Target, the flagellar secretion chaperone FliS from Opitutaceae: MNHAHEFARIYQAQAVLTTNPGNLVLMLYDGATRFINQAIDADSESDETVRIQRMHTYIVKAQNILIELRANLDFNAGGDYARDLDRLYDYYIRRLMQANLQKSTEPLNEVIGLLGQLRSGWAEMLLKQSANEPVCSVA

Starting binder, a nanobody numbered sequentially along its chain: QVQLVESGGGLVRTGGSLRLSCAASGSISGFSAFKWYRQAPGLQREWIATILKFEEPKYASSVEGRFTGSRENEETVYLYLNNLEPEDTAVYYCEVLILKTGESYWGQGTQVTVSS

Predicted starting complex, target first:
């Protein structure tokens, strides 16, 4: 069942229609995840030379997105939060490098899981920001 | 400060082609996304394309297959308009969103007119 991939594609199209920089971050997370998934899919190539080259290509593309995210952190406004993100992105880049050196998918699956958690936090934060109505207390 | 200038609009016959360009007049520091919009007389502005550095361009269904976006460099993007129809007549606008600052800039627009 590919409903999760279809939802991500639809959400990504909606994010492209907005000017909110937080939605651009979500698009970059989704792009990095997509490239990592393509690297995982490349592991099933029967031609070893093609497999190695495709894994390398997609891993590097994911790393380039993470490098761009780091370069665009605002440490003055973000303080310790921006420093935490920088350390997380650095970790993801290093794990992707290990996957590329080993031609192993285990570090790729790890980074997808971690990136998914980070994405979920950003998406939840953006949804709360878009809600302008007062929330009545239920208690 | 970033100023965007669209160019390449004009009058073209049905089935014709045009290349629009959008150029920033200042340096863009950091990651940016370019978007193309159009607005026909009496209608709301319509998103038509987004051009990102790391992915293939995305298009509205109304223009997919006929329009192609590309990025020349950090400050310049193109939109190739092919197989133009009278319904494509509009002012075409470019927007850039700069991730680091959250700032967005718009161009003045370029007129595209498609005659039968």
């Amino acid at each position: 069942m590919n409903h999760a991939h279809e939802f991500a594609r639809i959400y990504q199209a909606q994010a492209v229609l907005t000017t909110n920089p937080g939605n651009l971050v979500l698009m970059l997370y989704d792009g990095a995840t997509r490239f990592i998934n393509q690297a995982i899919d490349a592991d099933s190539e029967s031609d070893e030379t093609v497999r190695i080259q495709r894994m390398h290509t997609y891993i590097v593309k994911a790393q380039n997105i993470l490098i761009e995210l780091r370069a665009n952190l605002d440490f003055n406004a973000g303080g310790d939060y921006a420093r935490d993100l920088d350390r997380l992105y650095d970790y993801y880049i290093r794990r992707l490098m290990q996957a590329n050196l080993q031609k192993s998918t285990e570090p790729l699956n790890e980074v997808i899981g971690l990136l998914g958690q980070l994405r979920s936090g950003w998406a939840e934060m953006l949804l709360k920001q878009s809600a302008n109505e007062p929330v009545c207390s239920v208690a | 400060q970033v100023q965007l200038v669209e160019s390449g609009g004009g009058l073209v016959r049905t089935g014709g082609s045009l290349r629009l360009s959008c150029a920033a007049s200042g340096s863009i520091s950091g990651f940016s996304a370019f978007k193309w919009y159009r607005q026909a007389p009496g209608l709301q502005r319509e998103w038509i394309a987004t051009i990102l550095k790391f992915e293939e361009p995305k298009y509205a269904s109304s223009v997919e297959g006929r329009f192609t976006g590309s990025r020349e460099n950090e400050e310049t993007v193109y939109l190739y308009l092919n197989n133009l129809e009278p319904e494509d007549t509009a002012v075409y606008y470019c927007e850039v969103l700069i991730l680091k600052t959250g700032e967005s800039y718009w161009g003045q627009g370029t007129q595209v007119t498609v005659s039968s």

The site is mostly helical. Target Pro21, Leu24, Met27, Leu28 and Ile65 offer nonpolar surface, alongside the polar Arg34, Glu68 and Asn72. The starting nanobody meets it with Phe31 and Ala33 in CDR1, Leu52, Phe54 and Glu55 in CDR2, and Leu97, Leu99 and Lys100 in CDR3. All structures and effects on binding here are computer predictions, not measurements.

Replacements are always in the nanobody. Each mutant is built on and compared with the incumbent, the best design so far, which is initially the starting sequence.

The first mutant changes leucine 97 to tyrosine and leucine 99 to proline, and is a far poorer predicted binder. Both leucines lie against target Pro21 and Leu24, with Leu99 also reaching Asn72, whereas the mutant cannot be placed reliably. Tyrosine adds bulk and proline constrains the backbone, so either could disturb the fit.

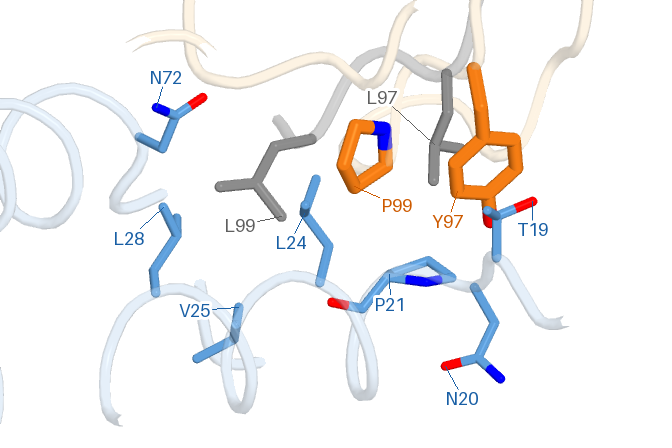
Leucine 97 to tyrosine and leucine 99 to proline near target Pro21, Leu24 and Asn72, with old side chains gray, new ones orange and target residues blue. The close-ups each come from a single predicted structure, whose polar contacts are dashed; the description keeps to bonds found in a majority of the models.

Changing phenylalanine 54 to glutamine and glutamate 95 to lysine comes out behind in the prediction. Phe54 covers target Asn64, Ile65 and Glu68, while Glu95 has no consistent contact. No dependable binding arrangement emerges, and the loss of the ring cannot be separated from the charge reversal.

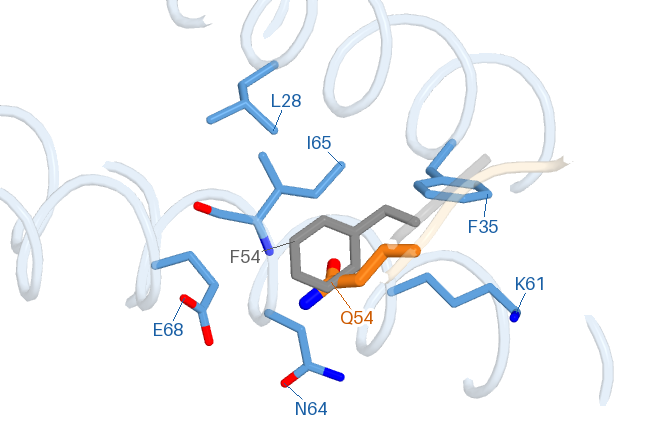
Phenylalanine 54 to glutamine near target Asn64, Ile65 and Glu68.

With leucine 99 to serine alone, the modelled interaction gets much weaker. The leucine spans target Pro21, Leu24 and Asn72, and without it the nanobody's position becomes uncertain. Serine is probably too short and polar to cover this largely hydrophobic patch.

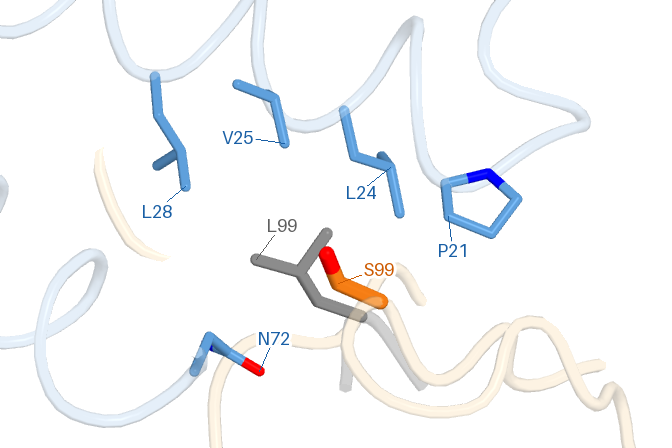
Leucine 99 to serine near target Pro21, Leu24 and Asn72.

Serine 104 to isoleucine is predicted to be neutral. The serine makes no lasting contact and the isoleucine only grazes target Thr19, so the extra hydrophobic bulk seems to have little to bury. The replacement is not kept.

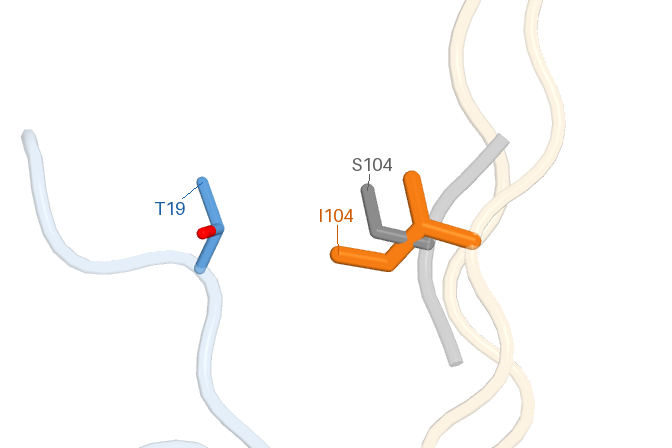
Serine 104 to isoleucine beside target Thr19.

Phenylalanine 31 to histidine gives a better predicted binder. The histidine gives up target Leu24 but keeps the contacts with Leu28 and Glu68 and the backbone hydrogen bond to Asn72. Its polar ring also forms a hydrogen bond to Glu68, which phenylalanine's ring cannot. Elsewhere, nanobody Lys53, Phe54 and Leu99 pick up target Glu68, Leu28 and Val25, respectively, so the gain may be spread across the interface. This mutant becomes the incumbent.

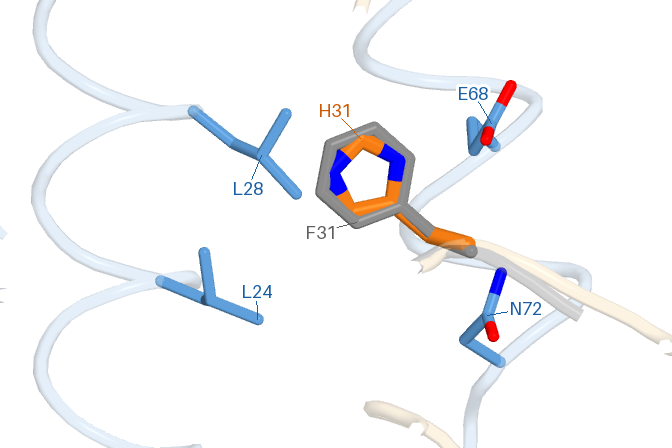
Phenylalanine 31 to histidine among target Leu24, Leu28, Glu68 and Asn72.

On this background, leucine 99 to serine is predicted to be strongly deleterious. Leu99 now touches target Val25 as well as Pro21, Leu24 and Asn72, and the serine mutant again has no well-defined placement. His31 evidently cannot compensate for the missing leucine.

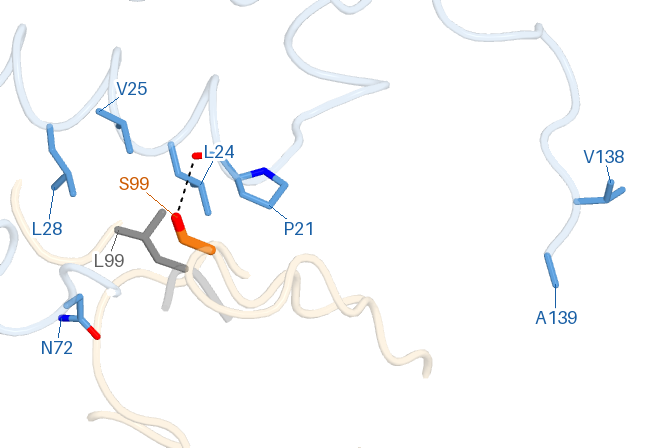
Leucine 99 to serine near target Pro21, Leu24, Val25 and Asn72.

The next mutant combines histidine 31 to phenylalanine, leucine 97 to tyrosine and leucine 99 to serine, and comes out far behind in the prediction. It removes the ring's hydrogen bond to target Glu68 and both leucines over Pro21 and Leu24, leaving no credible complex. Ser99 is damaging enough alone that this says little about the other replacements.

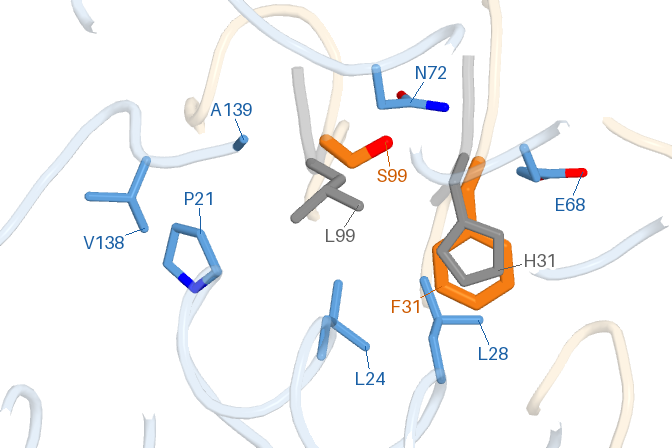
Histidine 31 to phenylalanine and leucine 99 to serine, laid onto the incumbent's pose, near target Leu24, Leu28, Glu68 and Asn72.

When lysine 58 to serine is paired with leucine 97 to asparagine, the modelled interaction gets stronger. Lys58 only brushes target Met27, and Ser58 has no stable contact. Leu97 touches target Asn20, Pro21 and Leu24, of which Asn97 keeps only Leu24.

The nanobody also shifts. Its Thr50 gains target Met27, Glu55 gains Phe35, and Leu99 trades Pro21 for Leu28, while Lys53 leaves Glu68 and Phe54 leaves Leu28. The new seating may explain the gain, as may removing a positive charge that lies near target Arg34 in the starting design. Neither replacement is isolated, and both pass into the new incumbent.

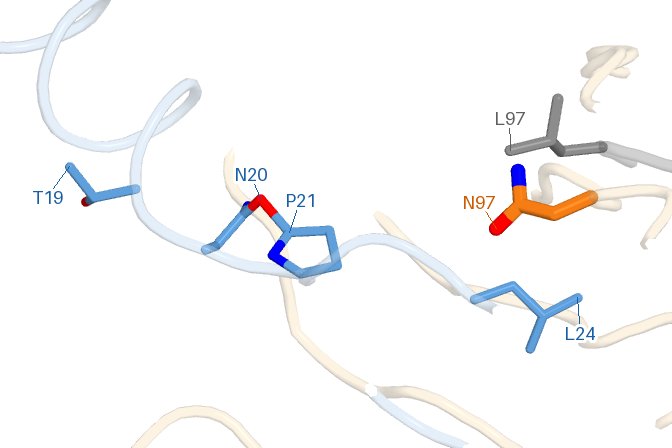
Leucine 97 to asparagine near target Asn20, Pro21 and Leu24.

Threonine 50 to isoleucine with lysine 100 to glutamine makes a much poorer predicted binder. Position 50 still meets target Met27, but where Lys100 rests against Asn72 and Asp74, Gln100 only skims Ala71, Asn72 and Leu73. The nanobody moves: Phe54 regains target Leu28, but Ala33 loses Leu24 and Leu99 loses Leu28 and Leu69. Extra bulk at 50 or the loss of positive charge near Asp74 could be responsible.

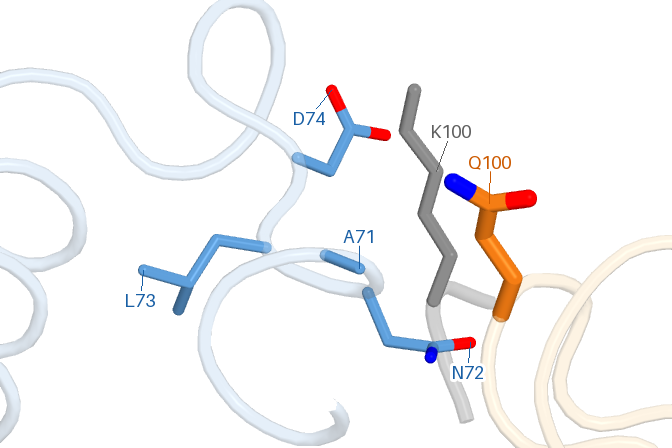
Lysine 100 to glutamine beside target Ala71, Asn72, Leu73 and Asp74.

Together, histidine 31 to phenylalanine and phenylalanine 54 to threonine come out ahead in the prediction, giving a new incumbent. Phe31 loses the hydrogen bond to target Glu68 but keeps the contacts with Leu24, Leu28 and Glu68 and the backbone bond to Asn72. Thr54 touches only target Ile65, where Phe54 also reaches Asn64 and Glu68. These reduced contacts do not explain the gain, though they suggest that neither the Glu68 bond nor a ring at 54 is essential.

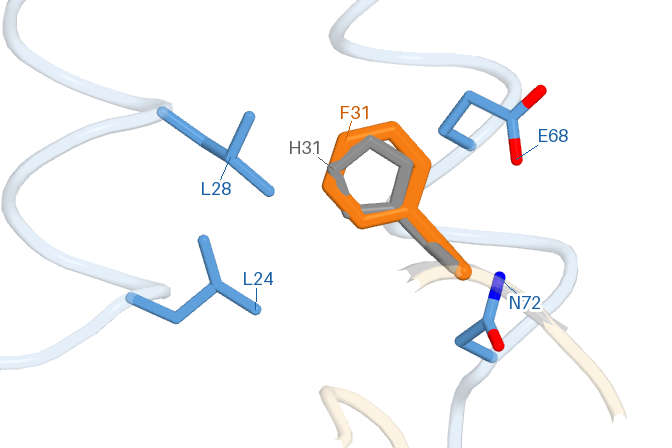
Histidine 31 to phenylalanine among target Leu24, Leu28, Glu68 and Asn72.

Threonine 54 to phenylalanine plus asparagine 97 to tyrosine is predicted to be highly deleterious. Large rings replace the compact side chains on target Ile65 and Leu24, and the complex is no longer reliably placed. Earlier incumbents accommodate Phe54, so crowding by Tyr97 is the likelier cause, although it is never tested alone.

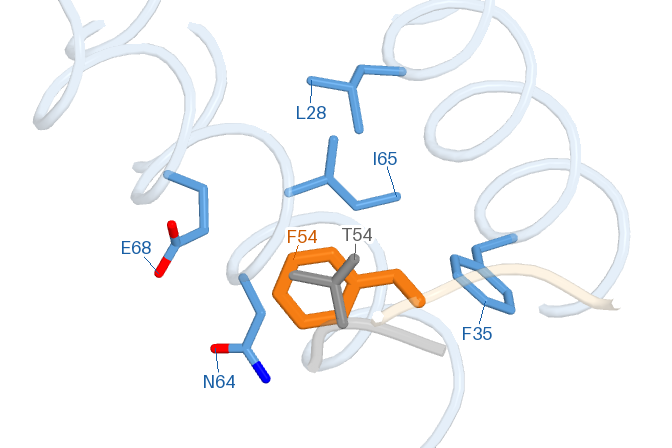
Threonine 54 to phenylalanine near target Asn64, Ile65 and Glu68.

The modelled interaction gets far weaker with glutamate 55 to serine and leucine 99 to lysine. In the incumbent, Glu55 forms a salt bridge with target Arg34 and touches Phe35, while Leu99 sits among Leu24, Leu28, Leu69 and Asn72. The mutant finds no convincing position. Losing the ion pair and putting a charge among leucines could both be costly.

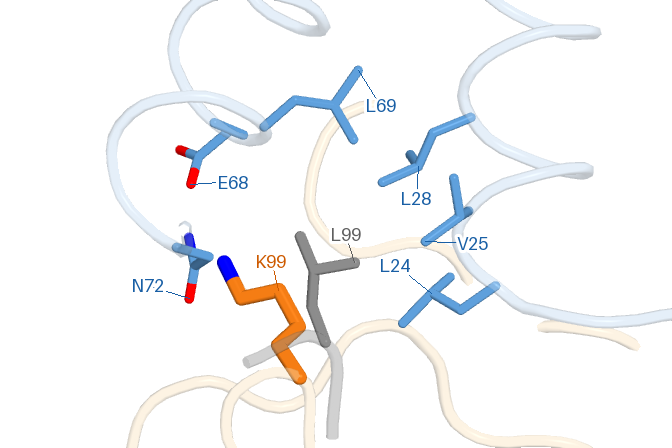
Leucine 99 to lysine, laid onto the incumbent's pose, near target Leu24, Leu28, Leu69 and Asn72.

A mutant carrying phenylalanine 31 to tyrosine, threonine 50 to valine and lysine 100 to arginine is a better predicted binder and takes over as incumbent. Tyr31 preserves the phenylalanine's contacts. Val50, a nonpolar residue of about threonine's size, adds target Pro21 to Met27. Arg100 leaves target Asp74 but stays against Asn72 and hydrogen bonds to the backbone of Ala71 and Leu73, a natural role for its guanidinium group. These additions plausibly outweigh a lost salt bridge between nanobody Lys53 and target Glu68.

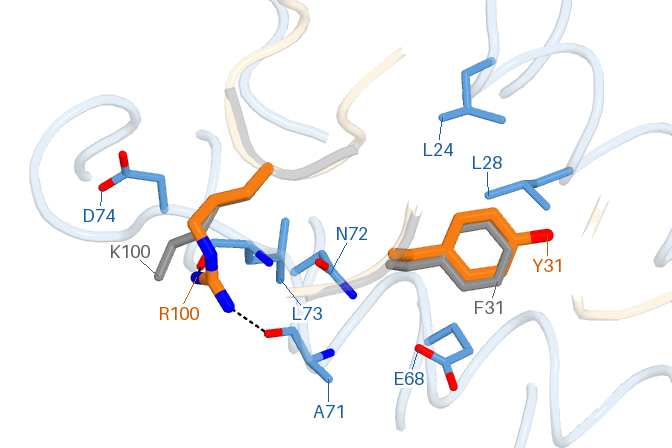
Phenylalanine 31 to tyrosine and lysine 100 to arginine near target Leu24, Leu28, Glu68, Ala71, Asn72 and Leu73.

Reverting tyrosine 31 to phenylalanine is predicted to make little difference. Both residues contact target Leu24, Leu28 and Glu68 and keep the backbone bond to Asn72. Nanobody Leu52 gains target Met27 and Lys53 recovers its salt bridge, while Lys35 loses Pro21 and Met27. The hydroxyl thus appears dispensable, which points to Val50, Arg100 or both for the preceding gain. The incumbent keeps Tyr31.

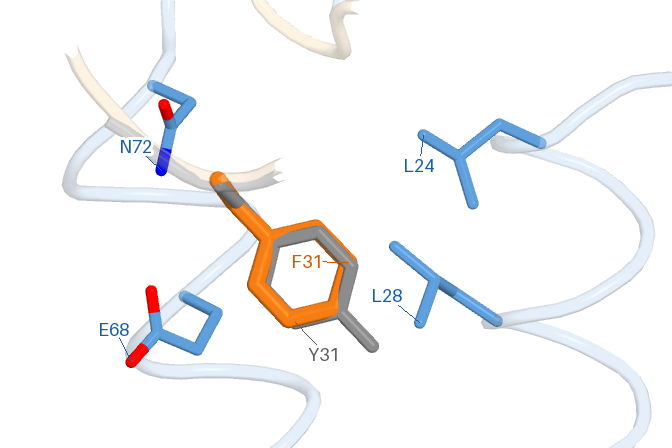
Tyrosine 31 to phenylalanine among target Leu24, Leu28, Glu68 and Asn72.

Asparagine 97 to proline comes out far behind in the prediction. Either residue touches target Leu24, and nanobody Arg100 even gains Asp74, so the contacts do not account for the drop. Proline's rigid ring and missing backbone NH may disturb the base of CDR3.

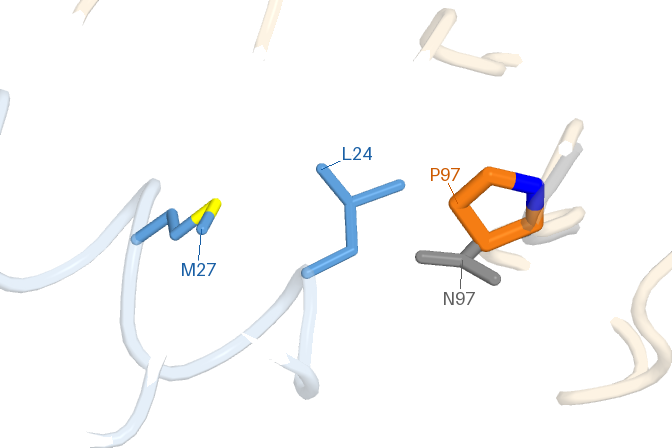
Asparagine 97 to proline near target Leu24 and Met27.

The best design is therefore the incumbent carrying Tyr31, Val50, Thr54, Ser58, Asn97 and Arg100. It is a far better predicted binder than the start, with a confidently modelled interface.

Its sequence: QVQLVESGGGLVRTGGSLRLSCAASGSISGYSAFKWYRQAPGLQREWIAVILKTEEPSYASSVEGRFTGSRENEETVYLYLNNLEPEDTAVYYCEVNILRTGESYWGQGTQVTVSS

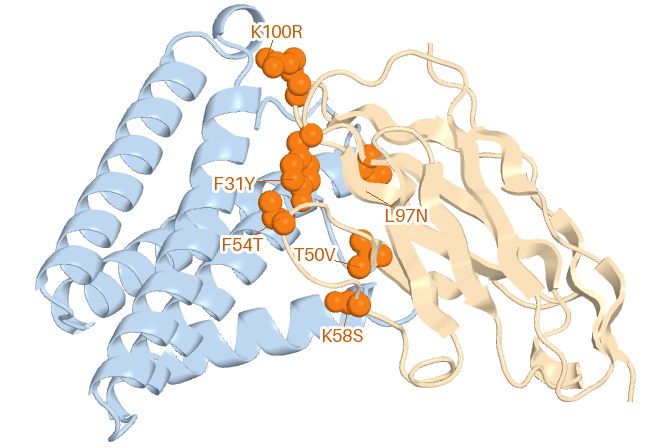
The whole final complex, with the target pale blue, the nanobody pale orange and side chains that differ from the start as orange spheres.

The predictions favor a binder that covers the target's hydrophobic patch and makes polar contacts at its edges. The clearest preference is for leucine at nanobody position 99, against target Leu24, Leu28 and Leu69. Position 31 suits an aromatic ring over Leu24, Leu28 and Glu68, with a backbone hydrogen bond to Asn72, and tyrosine and phenylalanine serve about equally. Nanobody Lys35, Trp47 and Val50 together cover target Pro21 and Met27.

At the edges, the favored design pairs its Glu55 with target Arg34 and its Arg100 with the backbone of Ala71 and Leu73. Compact side chains suffice at 54, 58 and 97, although these preferences all come from combined replacements. The clearest things to avoid are serine at 99 and proline at 97. Tyrosine at 97, proline or lysine at 99, and the pairing of Ile50 with Gln100 are also suspect, since they appear only in much poorer predicted binders.